# Side-chain changes in a nanobody directed at an RsaL-like helix-turn-helix protein

A small helical protein poses an awkward chemical problem for a binder. At the site considered here, aromatic and aliphatic side chains lay close to lysines, aspartates and a short loop, so a partner had to cover nonpolar surface while accommodating groups that are costly to remove from water. The target was an RsaL-like HTH domain-containing protein from Betaproteobacteria, and the binder was a 122-residue nanobody.

Target sequence: MGQAQQITQQDALAPDVLRTFRKKQRESQSRFWSRFGVTQSRGSRFEMGTEMPPTVAILIKLYFAGVITDRDLGGIHWQVIQGD

Starting nanobody: EVQLVESGGGLVQPGGSLTLSCAASGFTFMTYYMAWYRQAPGKKRELVAGISMIGTTTYMDSVKGRFTISRDNAKNSVYLQMNSLRAEDTAVYYCARMEPGQPIREENFDSWGQGTLVTVSS

A model of the two together, with the target as the first chain:
Amino acid sequence: MGQAQQITQQDALAPDVLRTFRKKQRESQSRFWSRFGVTQSRGSRFEMGTEMPPTVAILIKLYFAGVITDRDLGGIHWQVIQGD
Amino acid sequence: EVQLVESGGGLVQPGGSLTLSCAASGFTFMTYYMAWYRQAPGKKRELVAGISMIGTTTYMDSVKGRFTISRDNAKNSVYLQMNSLRAEDTAVYYCARMEPGQPIREENFDSWGQGTLVTVSS
Repeated sequence: MGQAQQITQQDALAPDVLRTFRKKQRESQSRFWSRFGVTQSRGSRFEMGTEMPPTVAILIKLYFAGVITDRDLGGIHWQVIQGD
Repeated sequence: EVQLVESGGGLVQPGGSLTLSCAASGFTFMTYYMAWYRQAPGKKRELVAGISMIGTTTYMDSVKGRFTISRDNAKNSVYLQMNSLRAEDTAVYYCARMEPGQPIREENFDSWGQGTLVTVSS
């Protein structure tokens, strides 16, 4: 059916949690999602409930857990954004 | 005004259990990394447990398997369930918040509660 699993409603990756964070930071979808190598259009769909690929989900979890930081991602972000 | 208010501290015997609560107000709680720190007499303040806005947890080695951190974003609260308490767990316990995207270091936590005393004695 249309809902893949209950995990997304209890998961900290739920679309409303990420959207609330991005808006609190006053970041565009492009700026927020580019840190994870994700285009604006794809990020918009994730915020609307499209399931994230495991690699994106892992990066987001590590970022919000303090394992990887904005400083760690900065150089990588610039190269990925240009390739999108 | 950002406020973090701890509660649930007290006197407990070794082997006992205690639940600490931290009620948050004045900010968008669901978007912050939350942690419990503790400070025992004569010691530096140390990270006990942390929980990200996405629910990922970390614990200091000496409390793993005994303590559980949790959060309830609907209630703007973070909890620390402490089981199998030992004398060395005696400390003032502090609730603190940190913006994501930074390493977990004491200086990166920008708001702190006033603390709740936990005493474990026979």

All structures and binding outcomes described here were computed, and none was measured experimentally. Residues were numbered sequentially along each chain, without an antibody numbering scheme.

In the starting model, all three complementarity-determining regions (CDRs) met the target. CDR1 lay mainly against the target helix bearing Val17, Thr20, Phe21 and Lys24. CDR2 reached target Ala12, Phe21, Lys61, Phe64 and Ala65, while CDR3 touched both phenylalanines and the backbone of Asp70. Each variant was made from, and compared with, the best design so far, termed the incumbent.

## Glycine 101 to tyrosine

When glycine 101 was changed to tyrosine, the nanobody was predicted to bind less strongly. Gly101, in CDR3, had formed a backbone-to-backbone hydrogen bond with target Asp70. The variant could not be placed on the target with confidence, so its contacts were unknown, although a bulky ring may have obstructed that close approach.

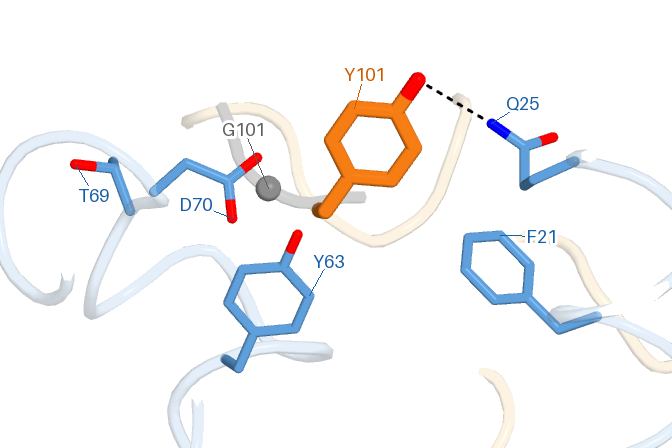
Binder glycine 101 to tyrosine near target Phe21, Tyr63 and Asp70, with the old side chain in gray, the new one in orange and target residues in blue. The close-ups each come from a single predicted structure, whose polar contacts are dashed; only those that persist from model to model count as bonds in the text.

## Tyrosine 32 to arginine and tyrosine 33 to leucine

Changing tyrosine 32 to arginine and tyrosine 33 to leucine gave a variant that ranked below the incumbent. These CDR1 rings had rested against target Lys24 and Ala65, respectively, and no reliable complex emerged without them. An arginine beside a lysine could have been repulsive, but the effects of the two changes were not separable.

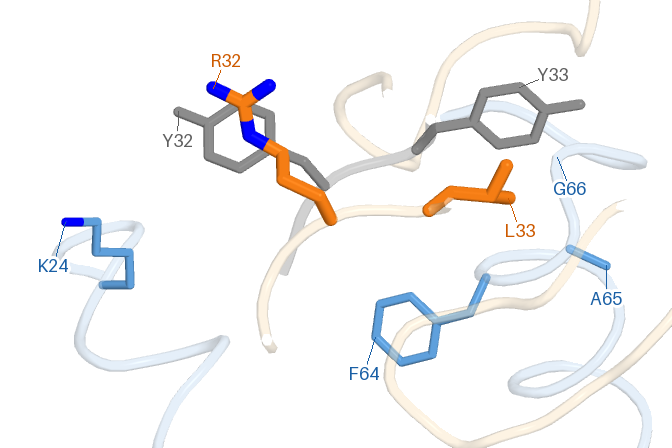
Binder tyrosine 32 to arginine and tyrosine 33 to leucine, with target Lys24, Phe64 and Ala65.

## Tyrosine 32 to tryptophan

The change of tyrosine 32 to tryptophan made little difference to predicted complex formation, and the tyrosine was kept. Tyr32 had packed against target Lys24, which the tryptophan only grazed. Close packing here therefore seemed dispensable, at least while the residue remained aromatic.

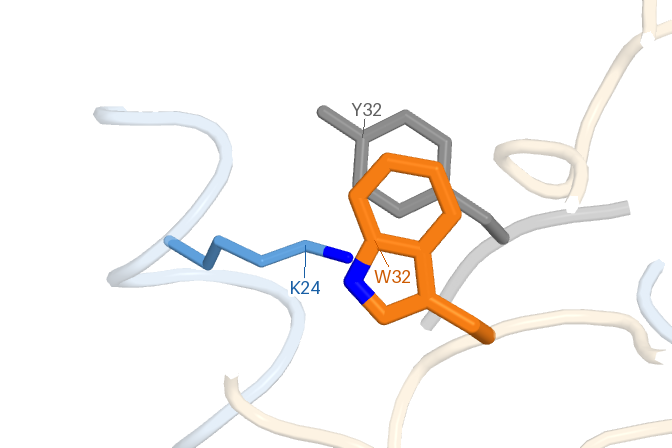
Binder tyrosine 32 to tryptophan, with target Lys24.

## Glutamine 102 to glutamate

With glutamine 102 changed to glutamate, the modelled hold on the target was essentially unchanged, and the incumbent stood. This CDR3 glutamine had brushed target Gly66 and Thr69, and the glutamate brushed only Thr69. Such a peripheral residue could presumably keep its new charge solvated.

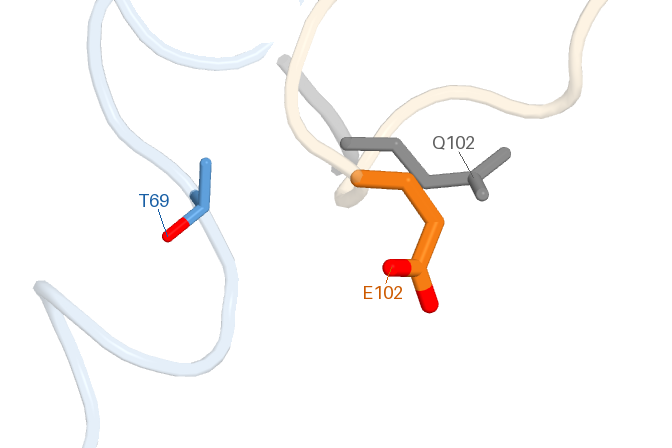
Binder glutamine 102 to glutamate, with target Thr69.

## Serine 52 to valine

Changing serine 52 to valine brought a large loss of predicted affinity. Ser52, in CDR2, had made only glancing contact with target Phe64 and Ala65, yet the valine variant had no dependable bound arrangement. Valine lacks the hydroxyl and branches next to the backbone, so either crowding or lost polarity might have disturbed the loop.

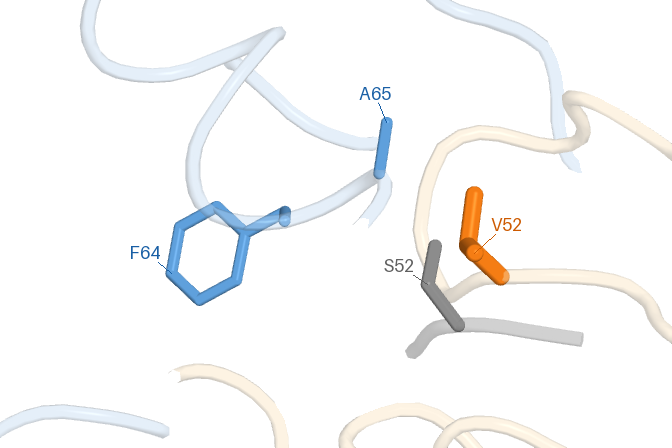
Binder serine 52 to valine, with target Phe64 and Ala65.

## Serine 52 to tryptophan

The affinity of the serine 52 to tryptophan variant was estimated to be far lower than the incumbent's. The serine's light contact with target Phe64 and Ala65 again gave way to an uncertain placement. Together with the valine result, this suggested that sparse contact did not imply room for a larger side chain.

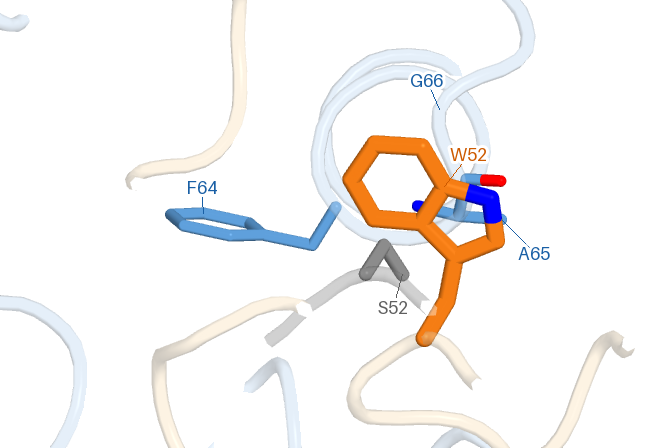
Binder serine 52 to tryptophan, with target Phe64, Ala65 and Gly66.

## Glycine 55 to leucine

When glycine 55 was changed to leucine, the nanobody was predicted to bind more strongly, and this variant became the incumbent. The CDR2 glycine had made no consistent target contact, whereas the leucine just reached target Ala12. Meanwhile, binder Tyr33 lost its packing against target Ala65. Leucine may have extended the nonpolar edge of the interface, but so faint a contact did not fully explain the gain.

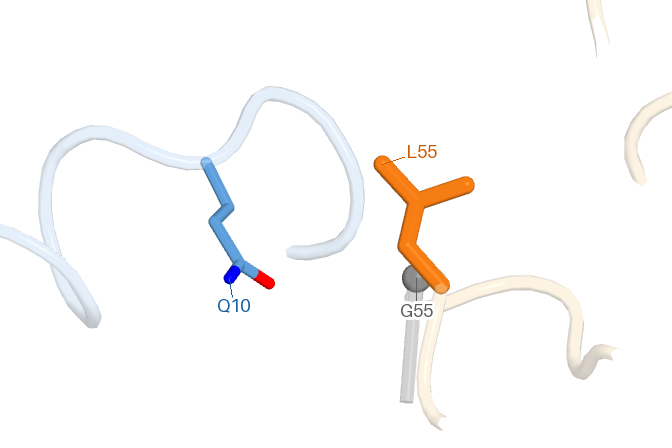
Binder glycine 55 to leucine, with target Gln10.

## Isoleucine 54 to valine and proline 103 to alanine

Changing isoleucine 54 to valine and proline 103 to alanine gave a better computed ranking, and both changes were carried forward. In CDR2, the valine was one carbon smaller but kept the isoleucine's contacts with target Ala12, Leu13, Lys61 and Phe64. In CDR3, the proline had packed against target Thr69, whereas the alanine only skimmed Gly66 and Thr69.

Elsewhere, binder Tyr33 regained target Ala65, and binder Ile104 lost its packing against target Gly66. The loops may have settled into a better fit, although this comparison could not credit either change alone.

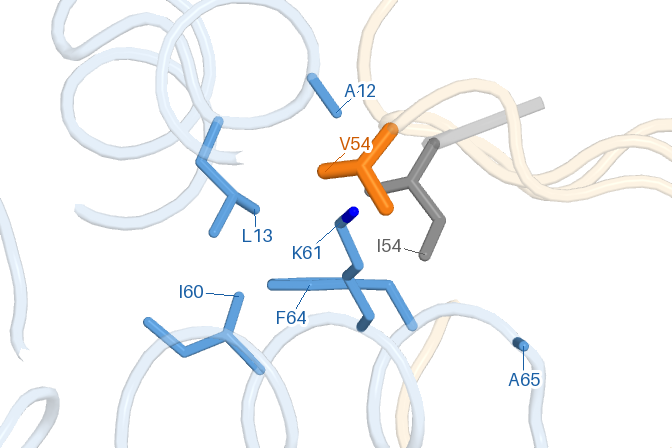
Binder isoleucine 54 to valine, with target Ala12, Leu13, Lys61 and Phe64.

## Methionine 53 to leucine

The predicted consequence of changing methionine 53 to leucine was more favorable complex formation, and the variant replaced the incumbent. Both side chains lay against target Val17, Phe21 and Phe64, so no new partner accounted for the gain. Leucine has fewer rotatable bonds than methionine and may have fitted this hydrophobic patch at a smaller cost in conformational freedom.

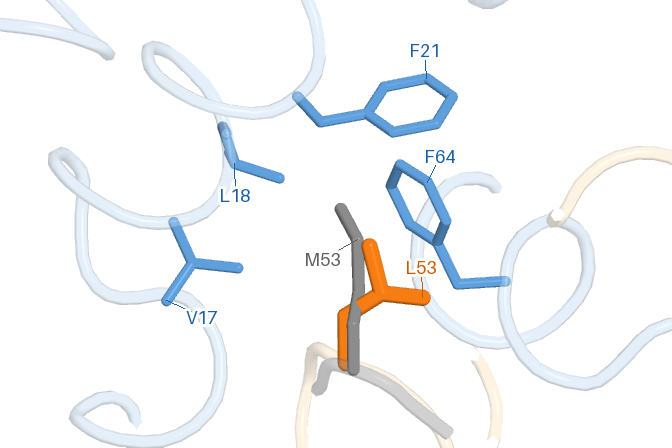
Binder methionine 53 to leucine, with target Val17, Leu18, Phe21 and Phe64.

## Alanine 103 to tyrosine and isoleucine 104 to threonine

With alanine 103 changed to tyrosine and isoleucine 104 to threonine, the predicted grip stayed about the same, and neither change was retained. Where the alanine had skimmed the target loop, the tyrosine packed against target Val67 and Thr69 and hydrogen-bonded to Asp72. Binder Ile104, by then resting on target Gly66 again, gave way to a threonine residue that hydrogen-bonded to the backbone of Ala65 and Gly66. The new bonds may merely have repaid the cost of removing water from the groups involved.

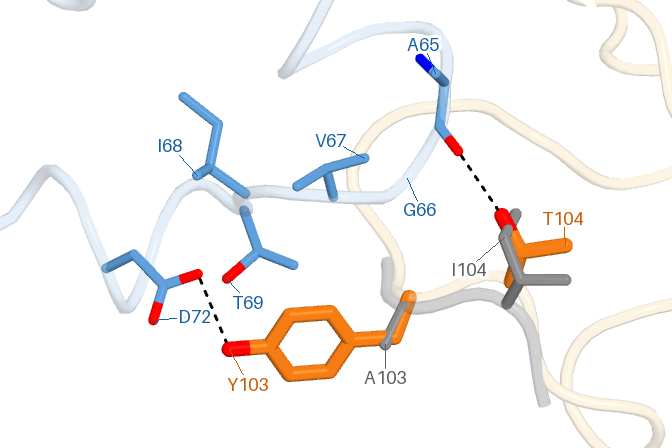
Binder alanine 103 to tyrosine and isoleucine 104 to threonine, with target Ala65, Gly66, Val67, Thr69 and Asp72.

## Proline 100 to asparagine

Changing proline 100 to asparagine caused a loss of predicted affinity. Both residues packed against target Phe21 and Phe64, so the contacts alone did not distinguish them. A polar amide was probably a poorer partner for the aromatic rings, and proline may also have helped to fix the shape of CDR3.

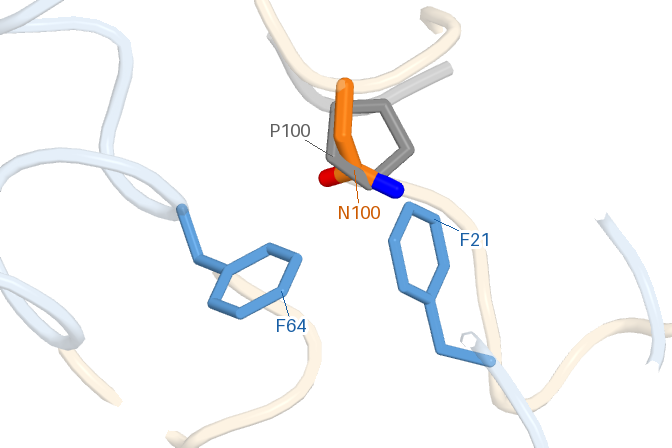
Binder proline 100 to asparagine, with target Phe21 and Phe64.

## Serine 52 to aspartate

The serine 52 to aspartate variant had a lower estimated affinity than the incumbent. The serine by then packed against target Phe64. Aspartate kept that contact, added packing against Ala65 and formed a hydrogen bond to its backbone. However, binder Val54 lost target Lys61, and binder Thr56 lost target Ala65. The larger, charged residue apparently gained its contacts at the expense of its CDR2 neighbors.

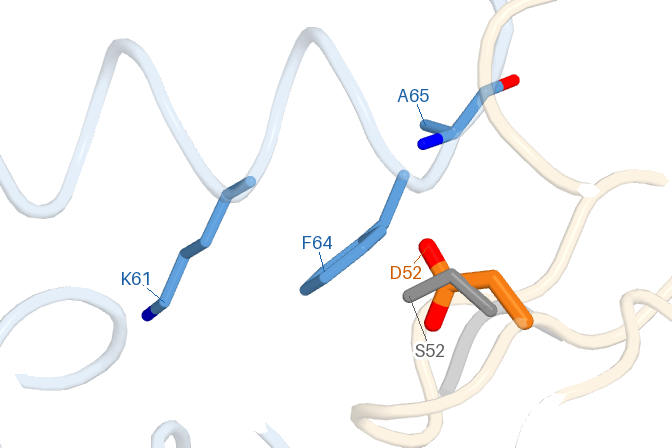
Binder serine 52 to aspartate, with target Lys61, Phe64 and Ala65.

## Methionine 30 to serine and alanine 103 to proline

When methionine 30 was changed to serine and alanine 103 back to proline, binding was predicted to weaken. The CDR1 methionine had lain against target Val17 and Thr20, which the short serine scarcely reached, while the proline restored packing against target Thr69. Lost nonpolar contact in CDR1 was a plausible cause, but the proline could also have contributed.

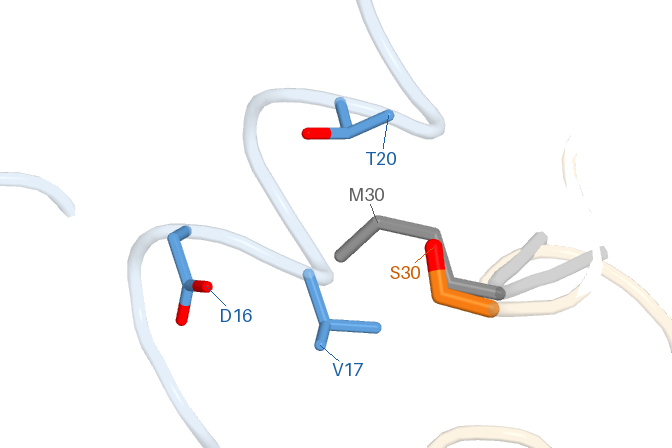
Binder methionine 30 to serine, with target Asp16, Val17 and Thr20.

## Leucine 53 to threonine and threonine 56 to valine

The variant combining leucine 53 to threonine with threonine 56 to valine ranked far below the incumbent. The leucine had covered target Val17, Phe21 and Phe64, and binder Thr56 had rested on target Ala65. No trustworthy complex was obtained after the changes. A short, polar residue at position 53 would be expected to suit the hydrophobic patch poorly, although its effect was not isolated.

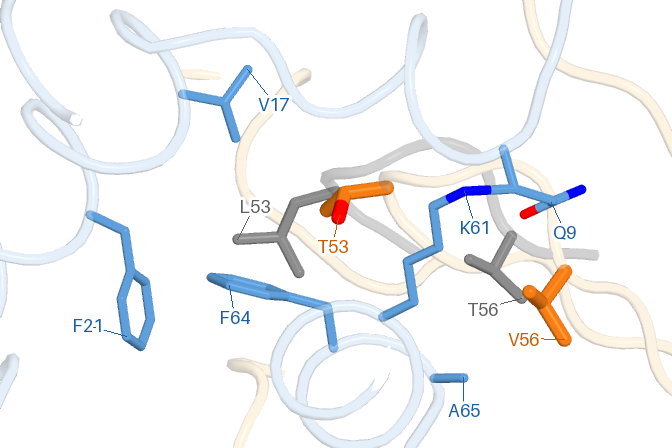
Binder leucine 53 to threonine and threonine 56 to valine, with target Val17, Phe21, Phe64 and Ala65.

## Glycine 101 to arginine

Changing glycine 101 to arginine was a setback for predicted complex formation. In place of the backbone hydrogen bond to target Asp70, the arginine packed against target Phe21, Gln25, Tyr63 and Phe64, hydrogen-bonded to Gln25 and Tyr63, and formed salt bridges with Glu27 and Asp70. It also approached the like charge of target Arg35. Repulsion may have contributed, but uncharged tyrosine had also fared worse here, which pointed to the backbone geometry permitted by glycine.

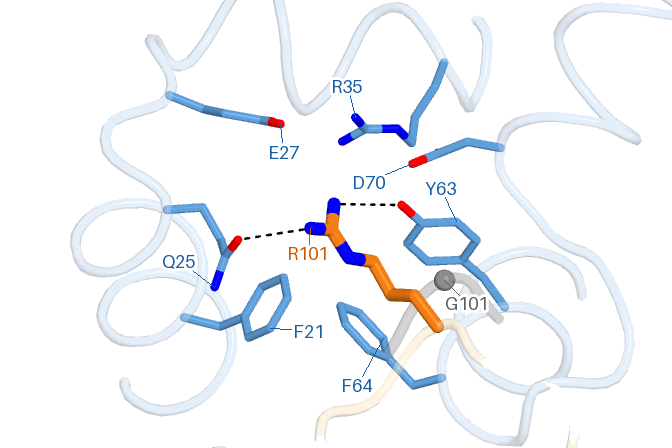
Binder glycine 101 to arginine, with target Gln25, Glu27, Arg35, Tyr63 and Asp70.

## Tyrosine 33 to alanine

With tyrosine 33 changed to alanine, the modelled hold on the target loosened. The ring had packed against target Ala65, whereas the alanine made only marginal contact with Phe64. As a single change, this isolated a contribution from the tyrosine side chain, probably through covering the end of the target helix or supporting nearby binder loops.

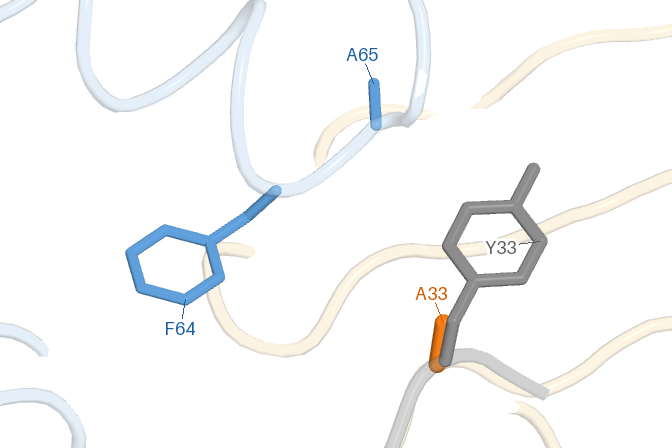
Binder tyrosine 33 to alanine, with target Phe64 and Ala65.

## Leucine 55 to lysine and glycine 101 to glutamine

Changing leucine 55 to lysine and glycine 101 to glutamine produced a steep fall in predicted affinity. The leucine had by this stage settled against target Ala12, while the lysine found no stable partner. The glutamine exchanged the backbone bond to target Asp70 for packing against Phe21 and Tyr63 and a hydrogen bond to Tyr63. Each change removed an existing interaction, and either could have contributed to the loss.

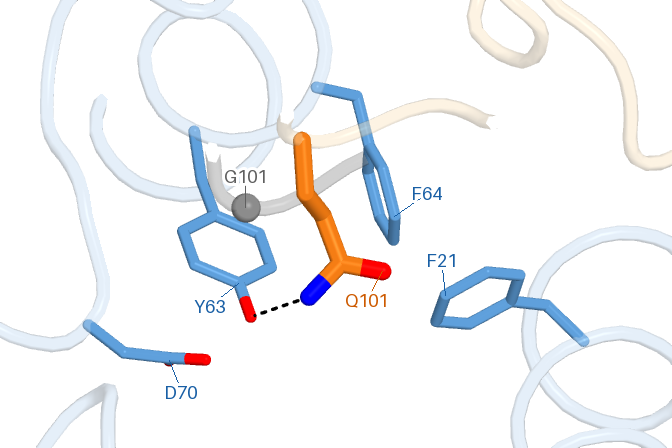
Binder glycine 101 to glutamine, with target Phe21, Tyr63, Phe64 and Asp70.

## Tyrosine 33 to threonine and valine 54 to isoleucine

With tyrosine 33 changed to threonine and valine 54 back to isoleucine, affinity was estimated to be much lower than the incumbent's. The threonine lost the ring's packing against target Ala65 and only grazed Phe64, as alanine had. The isoleucine kept target Leu13, Lys61 and Phe64 but touched Ile60 instead of Ala12. Removal of the ring probably explained part of the decline, and the bulkier isoleucine may have compounded it.

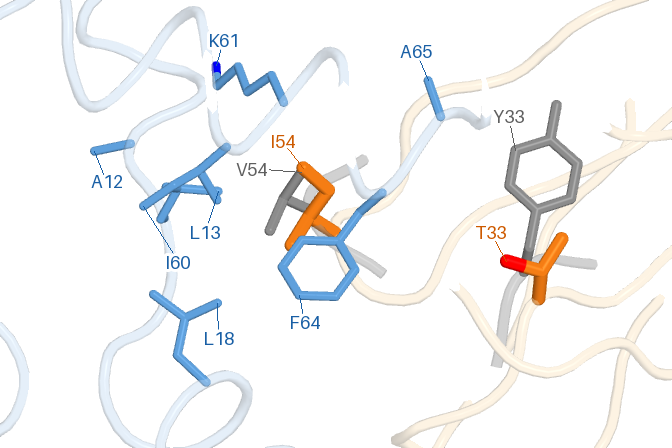
Binder tyrosine 33 to threonine and valine 54 to isoleucine, with target Ala12, Leu13, Ile60, Lys61, Phe64 and Ala65.

## The final design and the preferences of the site

The best design overall carried methionine 53 to leucine, isoleucine 54 to valine, glycine 55 to leucine and proline 103 to alanine. It ranked far above the starting nanobody, although its interface was predicted with only moderate confidence.

Final nanobody: EVQLVESGGGLVQPGGSLTLSCAASGFTFMTYYMAWYRQAPGKKRELVAGISLVLTTTYMDSVKGRFTISRDNAKNSVYLQMNSLRAEDTAVYYCARMEPGQAIREENFDSWGQGTLVTVSS

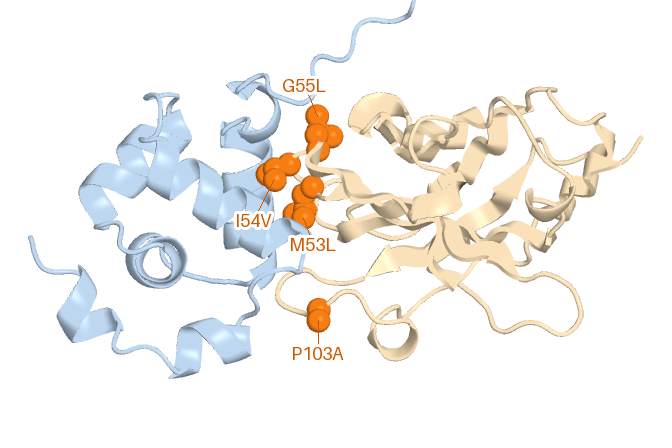
The whole final complex, with the target in pale blue, the binder in pale orange and the side chains that differ from the start as orange spheres.

The predictions favored compact nonpolar side chains around target Phe21 and Phe64. Binder Leu53 and Pro100 met both rings, Val54 lay against Phe64 and its neighbors, and Leu55 extended the surface to target Ala12. Around this core, the predictions preferred tyrosine at binder position 33, which shared target Ala65 with binder Thr56. Binder Met30 and Thr31 covered the other target helix, and binder Ile104 rested on target Gly66, although none of these three was changed alone.

Two small binder residues were preferred to every replacement tried: Ser52, beside target Phe64, and Gly101, whose backbone bonded to target Asp70. By contrast, tryptophan at position 32, glutamate at 102 and the tyrosine and threonine pair at 103 and 104 were tolerated without benefit. The predictions thus argued against enlarging positions 52 and 101, removing the ring at 33, or replacing the nonpolar partners of the target's phenylalanines with polar residues. Additional hydrogen bonds and salt bridges gave no predicted advantage in the variants that formed them.